The nanobody covers a surface of a Mur ligase C-terminal domain-containing protein, from a Burkholderiaceae bacterium, where an exposed strand and its adjoining loops lie between helices. Nothing here is measured in a laboratory: the structures are predicted, and each effect is judged by a computed score for the interface.

Target sequence: MAALGGVRYLVLGDMGEVGSQGPAFHHEIGKYAAQCGIEHFITIGSLTQESHKAYLSNRPTGDARHFDDMDSLNTELVQNLCKFDDRNLYILVKGSRFMRMERVAQALVKGVNSCS

Starting nanobody: QVQLVESGGGLVQPGGSLRLSCVASGFTDSDYYANWFRQAPGKEREFVAGVSVDGDDTYYADSVKGRFTVSRDDAKNTVYLQMNSLKPEDTGVYYCKRQPLSSFDDLWGQGTQVTVSS

A model of the two together, with the target as the first chain:
């Protein structure tokens, strides 16, 4: 939906249950995110390092960040989002259950209320 | 506070070469994506080249591919841009940028002028 305006974030944690194809699968996700023009590609986990690299290989001007822990990710992401005016921000959060990615959505809701 | 300082710019004839250096001073995180951008007068800043956190991958704008080479030397805290076969359209102010892996606190250098003219 690039033609409709708005800024898209994809926040990706490791996707499990892909066996020995984990690195290749995560590479494909990163490549796809770049091809779709995702403006901000935020990753956490060991397998998503491949996604991070693939994204930048296909979109070198893209905003890609990779975090080792959820607290740092949430702190930095909330601060980054507070810089935007009331624009259409689209945030997709994905990852296998063990990544407990709902913590990102929880932090965003709390953080938006604190952006004064 | 970390500061990025570019050097190596100057006046060169078409077909010539220059090597730009970008040195970081102060405390630095080695986990960063390093980029070169350039800006011609009256134009928007544009991407030129980038090098990955581990140094294994490099990326180039189509307009410079095959002529420019980006590299990094982490022991010297320096990123380089080797520019060969320079053209008048390569003229502009060249900026280095460090994009940290785990923060949004991007760092920019002050820029160094490159002029390609006969």
């Amino acid at each position: 939906m690039a033609a409709l305006g708005g800024v898209r974030y994809l926040v990706l944690g490791d996707m499990g249950e892909v066996g020995s194809q984990g690195p290749a699968f995560h590479h494909e996700i990163g490549k796809y995110a770049a091809q779709c023009g995702i403006e901000h590609f935020i990753t956490i986990g060991s397998l998503t390092q491949e996604s991070h690299k693939a994204y930048l290989s296909n979109r070198p001007t893209g905003d890609a960040r990779h975090f080792d822990d959820m607290d740092s990710l949430n702190t930095e992401l909330v601060q980054n989002l507070c810089k935007f005016d009331d624009r259409n921000l689209y945030i997709l959060v994905k990852g296998s259950r063990f990544m407990r990615m709902e913590r990102v959505a929880q932090a965003l809701v709390k953080g938006v209320n604190s952006c004064s | 506070q970390v500061q990025l300082v570019e050097s190596g710019g100057g006046l060169v004839q078409p077909g010539g070469s220059l090597r730009l250096s970008c040195v970081a001073s102060g405390f630095t995180d080695s986990d960063y994506y390093a980029n070169w951008f350039r800006q011609a007068p009256g134009k928007e800043r544009e991407f030129v080249a980038g090098v990955s956190v581990d140094g294994d991958d490099t990326y180039y704008a189509d307009s410079v591919k095959g002529r420019f080479t980006v590299s990094r030397d982490d022991a010297k805290n320096t990123v380089y841009l080797q520019m060969n076969s320079l053209k008048p359209e390569d003229t502009g102010v060249y900026y280095c940028k460090r994009q940290p892996l785990s923060s949004f606190d991007d760092l920019w250098g002050q820029g160094t002028q490159v002029t390609v003219s006969s």

Numbering is sequential along each chain and follows no antibody scheme. At the outset, the binder's CDR3 runs along the target strand at A64 to F67 and sets its F104 among target I42, R65, E76, L77 and N80. Binder Y33, F47 and Y59 cover a neighbouring patch around target L56 and P60. Each variant is compared with its parent, the best design so far, and its replacements are discarded unless it surpasses that parent.

L101S, in CDR3, gives a poorer predicted binder. Serine preserves the main-chain hydrogen bond with target H66 but gives up leucine's packing against H52 and H66, and binder S102 loses its bond to the H66 backbone. Main-chain pairing alone seems not to supply all this position can offer.

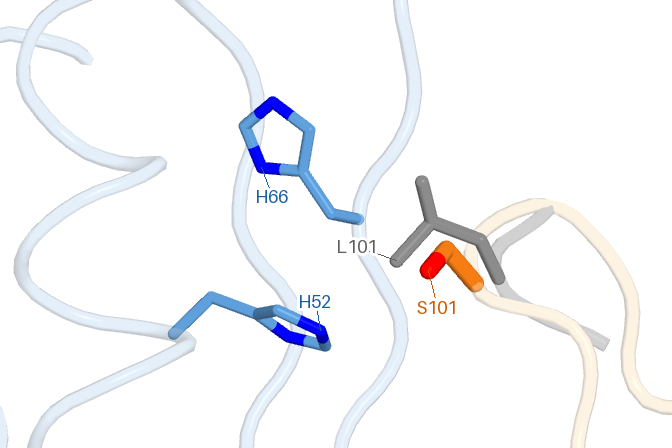
L101S beside target H52 and H66, with the old side chain gray, the new one orange and target residues blue. Throughout, dashed lines are the polar contacts of just the one model drawn; the text goes by what most predictions agree on, which may be fewer bonds.

With D105E, further along CDR3, the modelled interface deteriorates. Aspartate lies near the similarly charged target E76, whereas the longer glutamate only grazes K83. Easing a repulsion would ordinarily help, so the contacts do not explain this result.

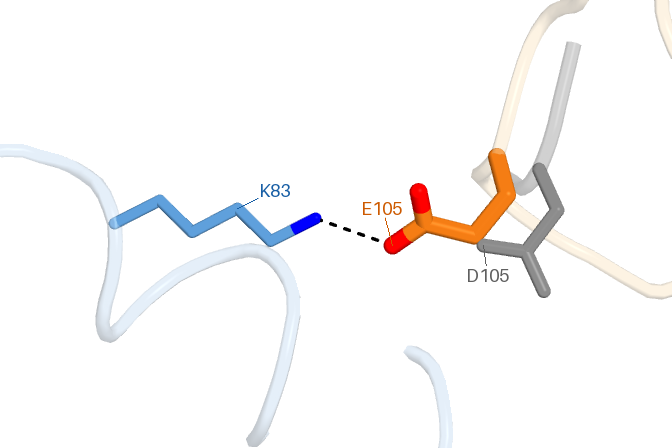
D105E with target K83.

P100Y, also in CDR3, is predicted to be very harmful. The proline backbone accepts a hydrogen bond from target R65, but the tyrosine variant cannot be placed reliably. Proline restricts the main chain and may hold the loop in a suitable shape.

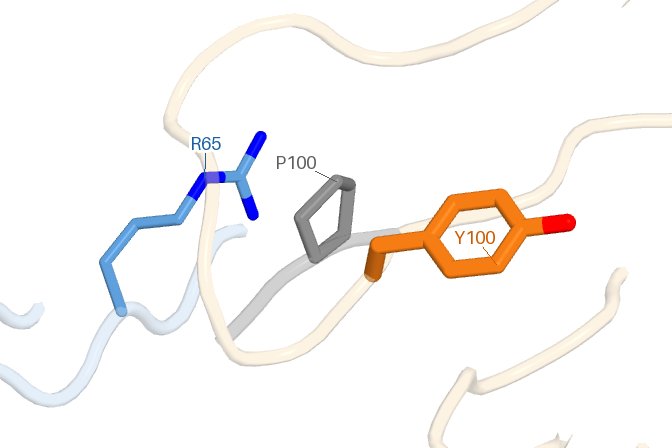
P100Y with target R65.

P100W is far inferior by the score. The arrangement that bonds to target R65 again gives way to an uncertain one. Either the loss of proline's rigidity or the bulk of an aromatic ring could account for both results.

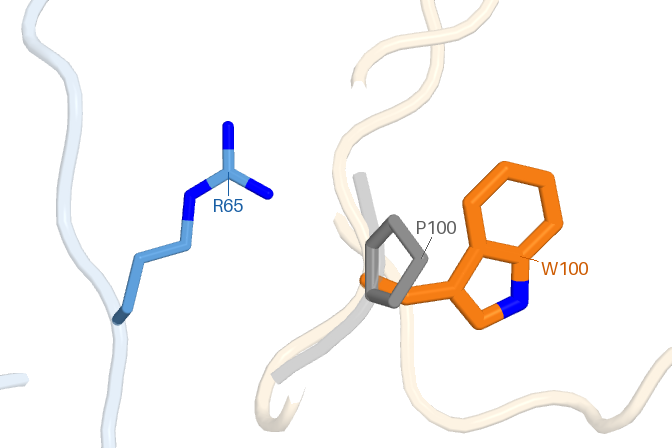
P100W beside target R65.

L101R is predicted to stabilize the complex and is carried forward. Arginine gives up leucine's contact with target H52 but retains the packing and main-chain pairing with H66, adding another hydrogen bond to that backbone and a salt bridge with D68. Its length and positive charge, both absent from serine, plausibly suit this acidic end of the strand.

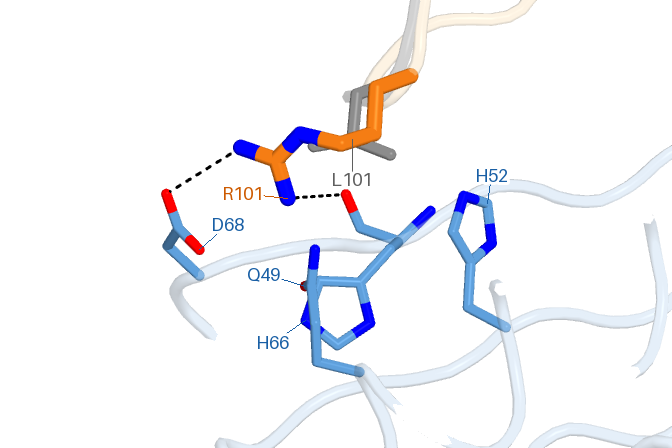
L101R among target Q49, H52, H66 and D68.

R101L/S103Y is a much poorer predicted binder than the new parent. Reverting to leucine removes the salt bridge with target D68, while tyrosine keeps serine's backbone bond to R65 but not its packing on E76. Binder Y33 also parts from target H52. The reversion probably explains some of the decline, and tyrosine may add to it.

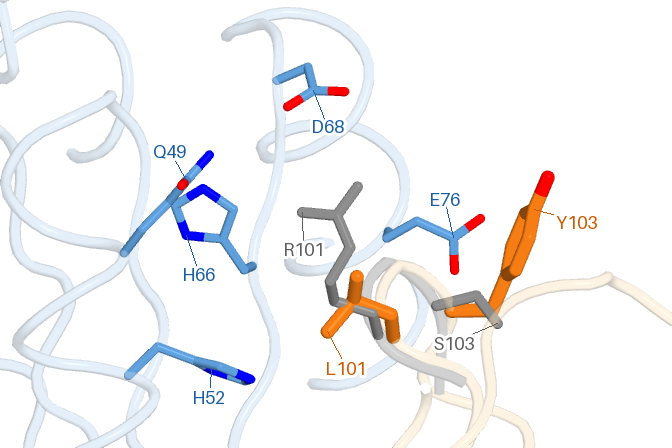
R101L/S103Y with target Q49, H52, H66, D68 and E76.

F104Y is predicted to destabilize the complex greatly. In the parent, phenylalanine rests against target I42, D63, R65, E76 and N80, whereas the variant has no dependable placement. Only a hydroxyl is added, suggesting that the site lacks the room or a bonding partner for it.

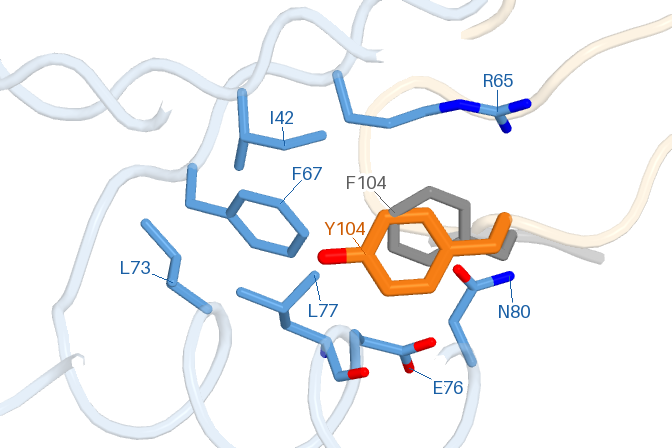
F104Y laid onto the parent's pose, with target I42, R65, F67, L73, E76, L77 and N80.

Under Q99Y/S103K, both in CDR3, the modelled interface deteriorates sharply. The parent's Q99 bonds to the backbone of target G62 and A64, and its S103 touches target E76. The variant's contacts are uncertain. Tyrosine cannot reproduce glutamine's amide and lysine may crowd the loop, but their effects cannot be separated.

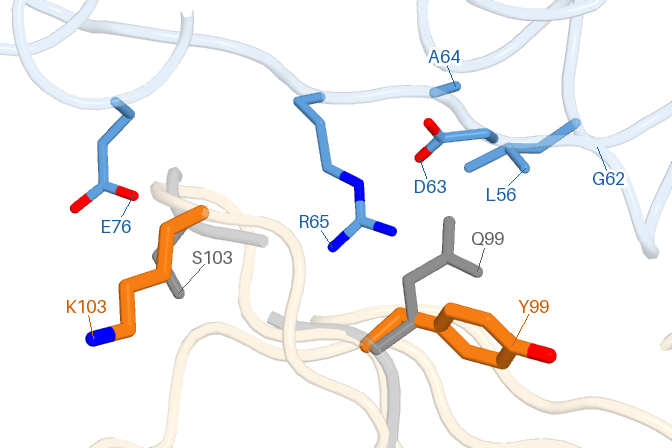
Q99Y/S103K on the parent's pose, with target L56, G62, D63, A64, R65 and E76.

Y33V/R101L is inferior by the score. In CDR1, valine still touches target L56 but loses tyrosine's hydrogen bond and packing with H52. Leucine again forfeits the salt bridge with target D68, which might suffice to explain the result.

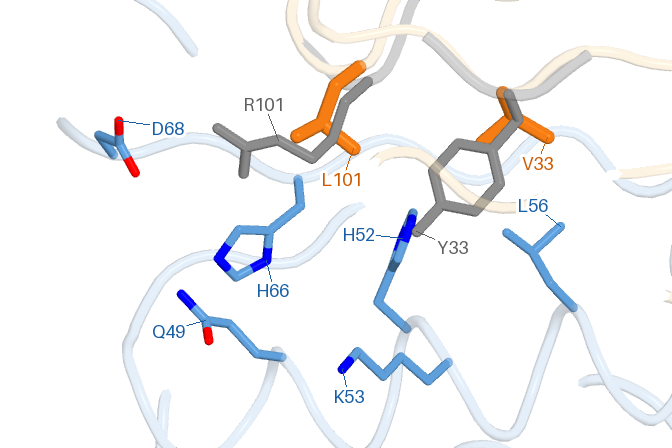
Y33V/R101L with target Q49, H52, K53, L56, H66 and D68.

S102T, in CDR3, is predicted to be harmful. Like serine, threonine lies against target F67, but the hydrogen bond to the H66 backbone disappears with nothing in exchange. The added methyl group may turn the hydroxyl away.

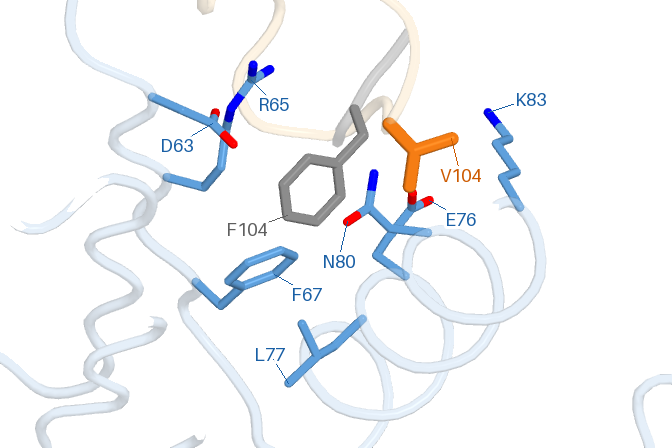
S102T beside target H66 and F67.

Y59M/F104V yields a far poorer predicted binder, with no trustworthy orientation on the target. Two aromatic rings go at once: one in CDR2 that covers target L56, S57 and P60, and one in CDR3 that reaches target I42 and N80. Flexible methionine and short valine may each be an inadequate substitute.

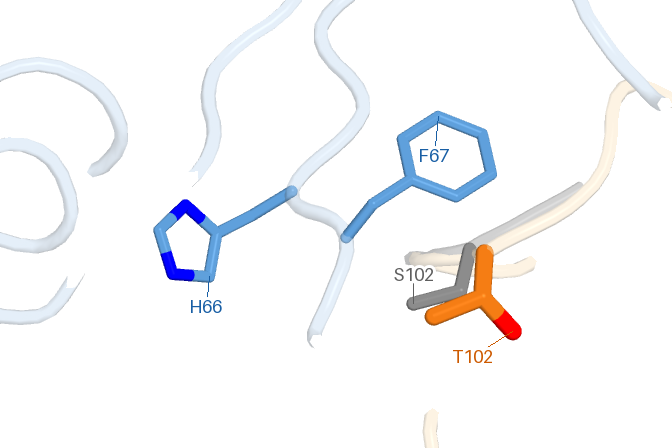
F104V on the parent's pose, with target D63, R65, F67, E76, L77, N80 and K83.

Y59Q/P100E is predicted to destabilize the complex severely, and its contacts cannot be assigned. Polar side chains replace both the ring over target P60 and the proline bonded to target R65. Given the earlier sensitivity of binder position 100, little can be concluded about glutamine itself.

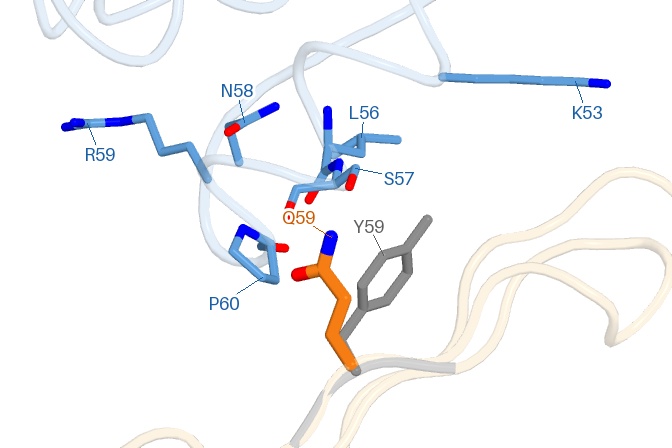
Y59Q on the parent's pose, with target K53, L56, S57, N58, R59 and P60.

R101Y/D106T is markedly inferior by the score and leaves the binder's position unresolved. The parent's R101 pairs with target D68 and its D106 with target R65. Neutral replacements can form neither salt bridge, a plausible reason for CDR3 to lose its footing.

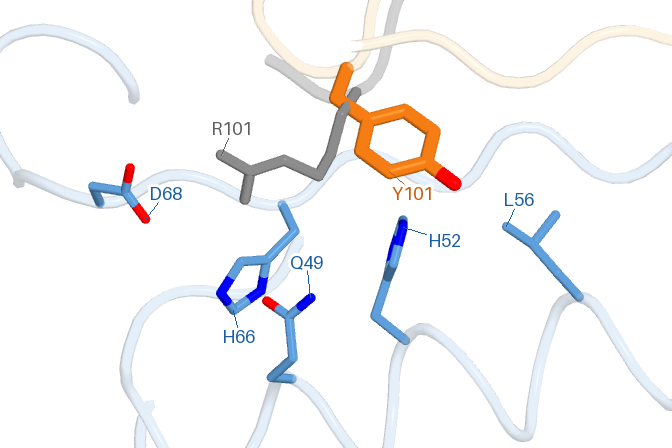
R101Y on the parent's pose, with target Q49, H52, L56, H66 and D68.

With Y33M/S102Q the modelled interface improves, and both replacements enter the parent. Methionine keeps tyrosine's contact with target L56 but not those with H52. Glutamine stays against target F67 and trades serine's bond to H66 for packing on D68 and hydrogen bonds to its backbone and side chain. That longer polar reach is an attractive explanation, although neither replacement is tested alone.

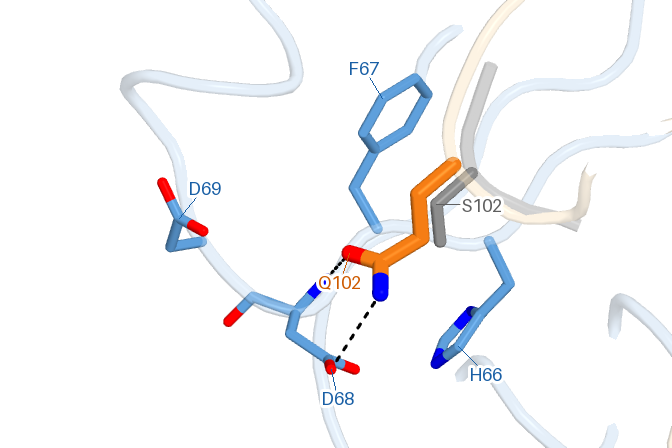
S102Q with target H66, F67, D68 and D69.

R101Y/F104L is predicted to be strongly harmful. Tyrosine hydrogen-bonds to target D68 but lacks the salt bridge and the main-chain pairing with H66. Leucine occupies much of phenylalanine's site, yet binder Q99 and P100 lose their bonds to target A64 and R65. The loop appears to shift, and its new contacts seemingly do not compensate.

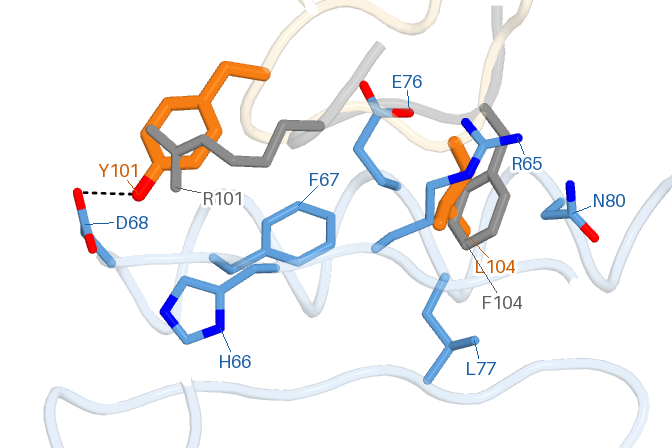
R101Y/F104L with target R65, H66, F67, D68, E76, L77 and N80.

V53E, in CDR2, makes a better predicted binder, which becomes the parent. Valine has no persistent contact with the target, whereas the longer, polar glutamate hydrogen-bonds to H52. Binder M33 and N35 also gain contacts with target P60, as does binder F37 with target T61, so the benefit may include closer seating on that loop.

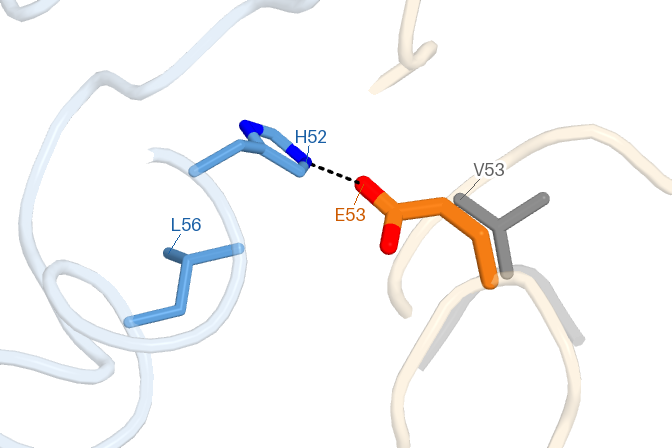
V53E beside target H52 and L56.

F104I/D105P causes the modelled interface to deteriorate substantially. Isoleucine touches target F67, E76 and N80 but, unlike phenylalanine, misses I42 and L77. Proline removes the negative charge near target E76 yet only brushes the surface, and a salt bridge between binder D54 and target K53 is lost. Shallower packing or a constrained backbone could be responsible.

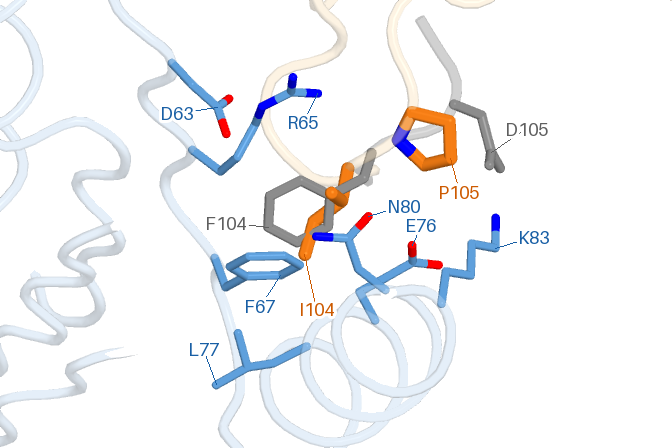
F104I/D105P with target D63, R65, F67, E76, L77, N80 and K83.

E53D/F104G is inferior to the parent by the score. The shorter aspartate loses the bond to target H52, and glycine makes backbone bonds to target R65 and E76 without any of the ring's packing. The decline is nevertheless smaller than in the other variants that replace F104. Lost packing alone cannot explain this; an ill-fitting side chain may cost more than an absent one.

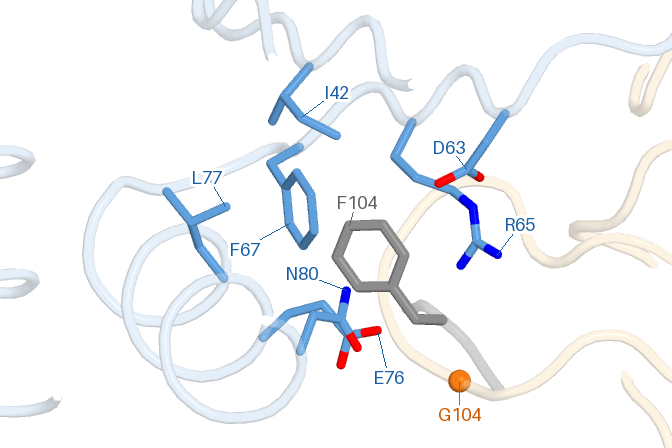
F104G with target I42, D63, R65, F67, E76, L77 and N80.

The best design overall carries Y33M/V53E/L101R/S102Q. It is far superior to the starting nanobody by the score, and its interface is predicted with confidence.

Final nanobody: QVQLVESGGGLVQPGGSLRLSCVASGFTDSDYMANWFRQAPGKEREFVAGVSEDGDDTYYADSVKGRFTVSRDDAKNTVYLQMNSLKPEDTGVYYCKRQPRQSFDDLWGQGTQVTVSS

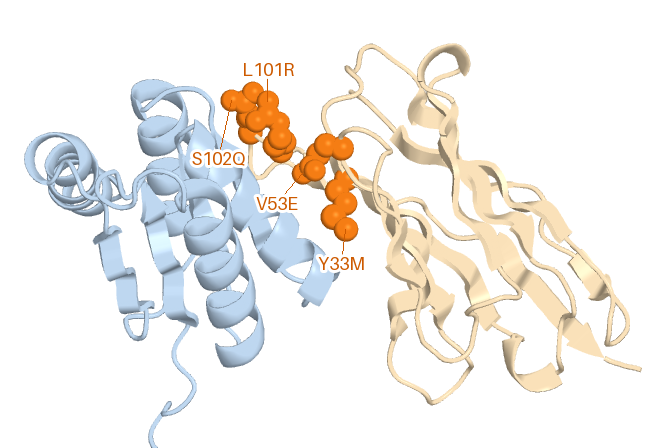
The whole final complex, with the target pale blue, the binder pale orange and side chains that differ from the start as orange spheres.

The predictions favor a binder whose CDR3 pairs with the target strand at H66 and reaches target D68 with long polar side chains: arginine at 101, which helps on its own, and glutamine at 102, which is supported only together with methionine at 33. Around target R65, they favor retaining the binder's Q99 amide, rigid P100, small S103 and acidic D106, though of these only proline is tested separately. Phenylalanine at 104 is the preferred partner for target I42 and L77. Outside CDR3, glutamate at 53 supplies the reach to target H52, while binder M33, F37, F47 and Y59 provide hydrophobic cover from target L56 to T61.

The predictions disfavor aromatic residues at binder position 100, serine or a return to leucine at 101, and even the conservative replacements S102T, F104Y and D105E. Every variant lacking P100 or F104 falls behind its parent. The designs that advance keep this core and add polar contacts at its margins.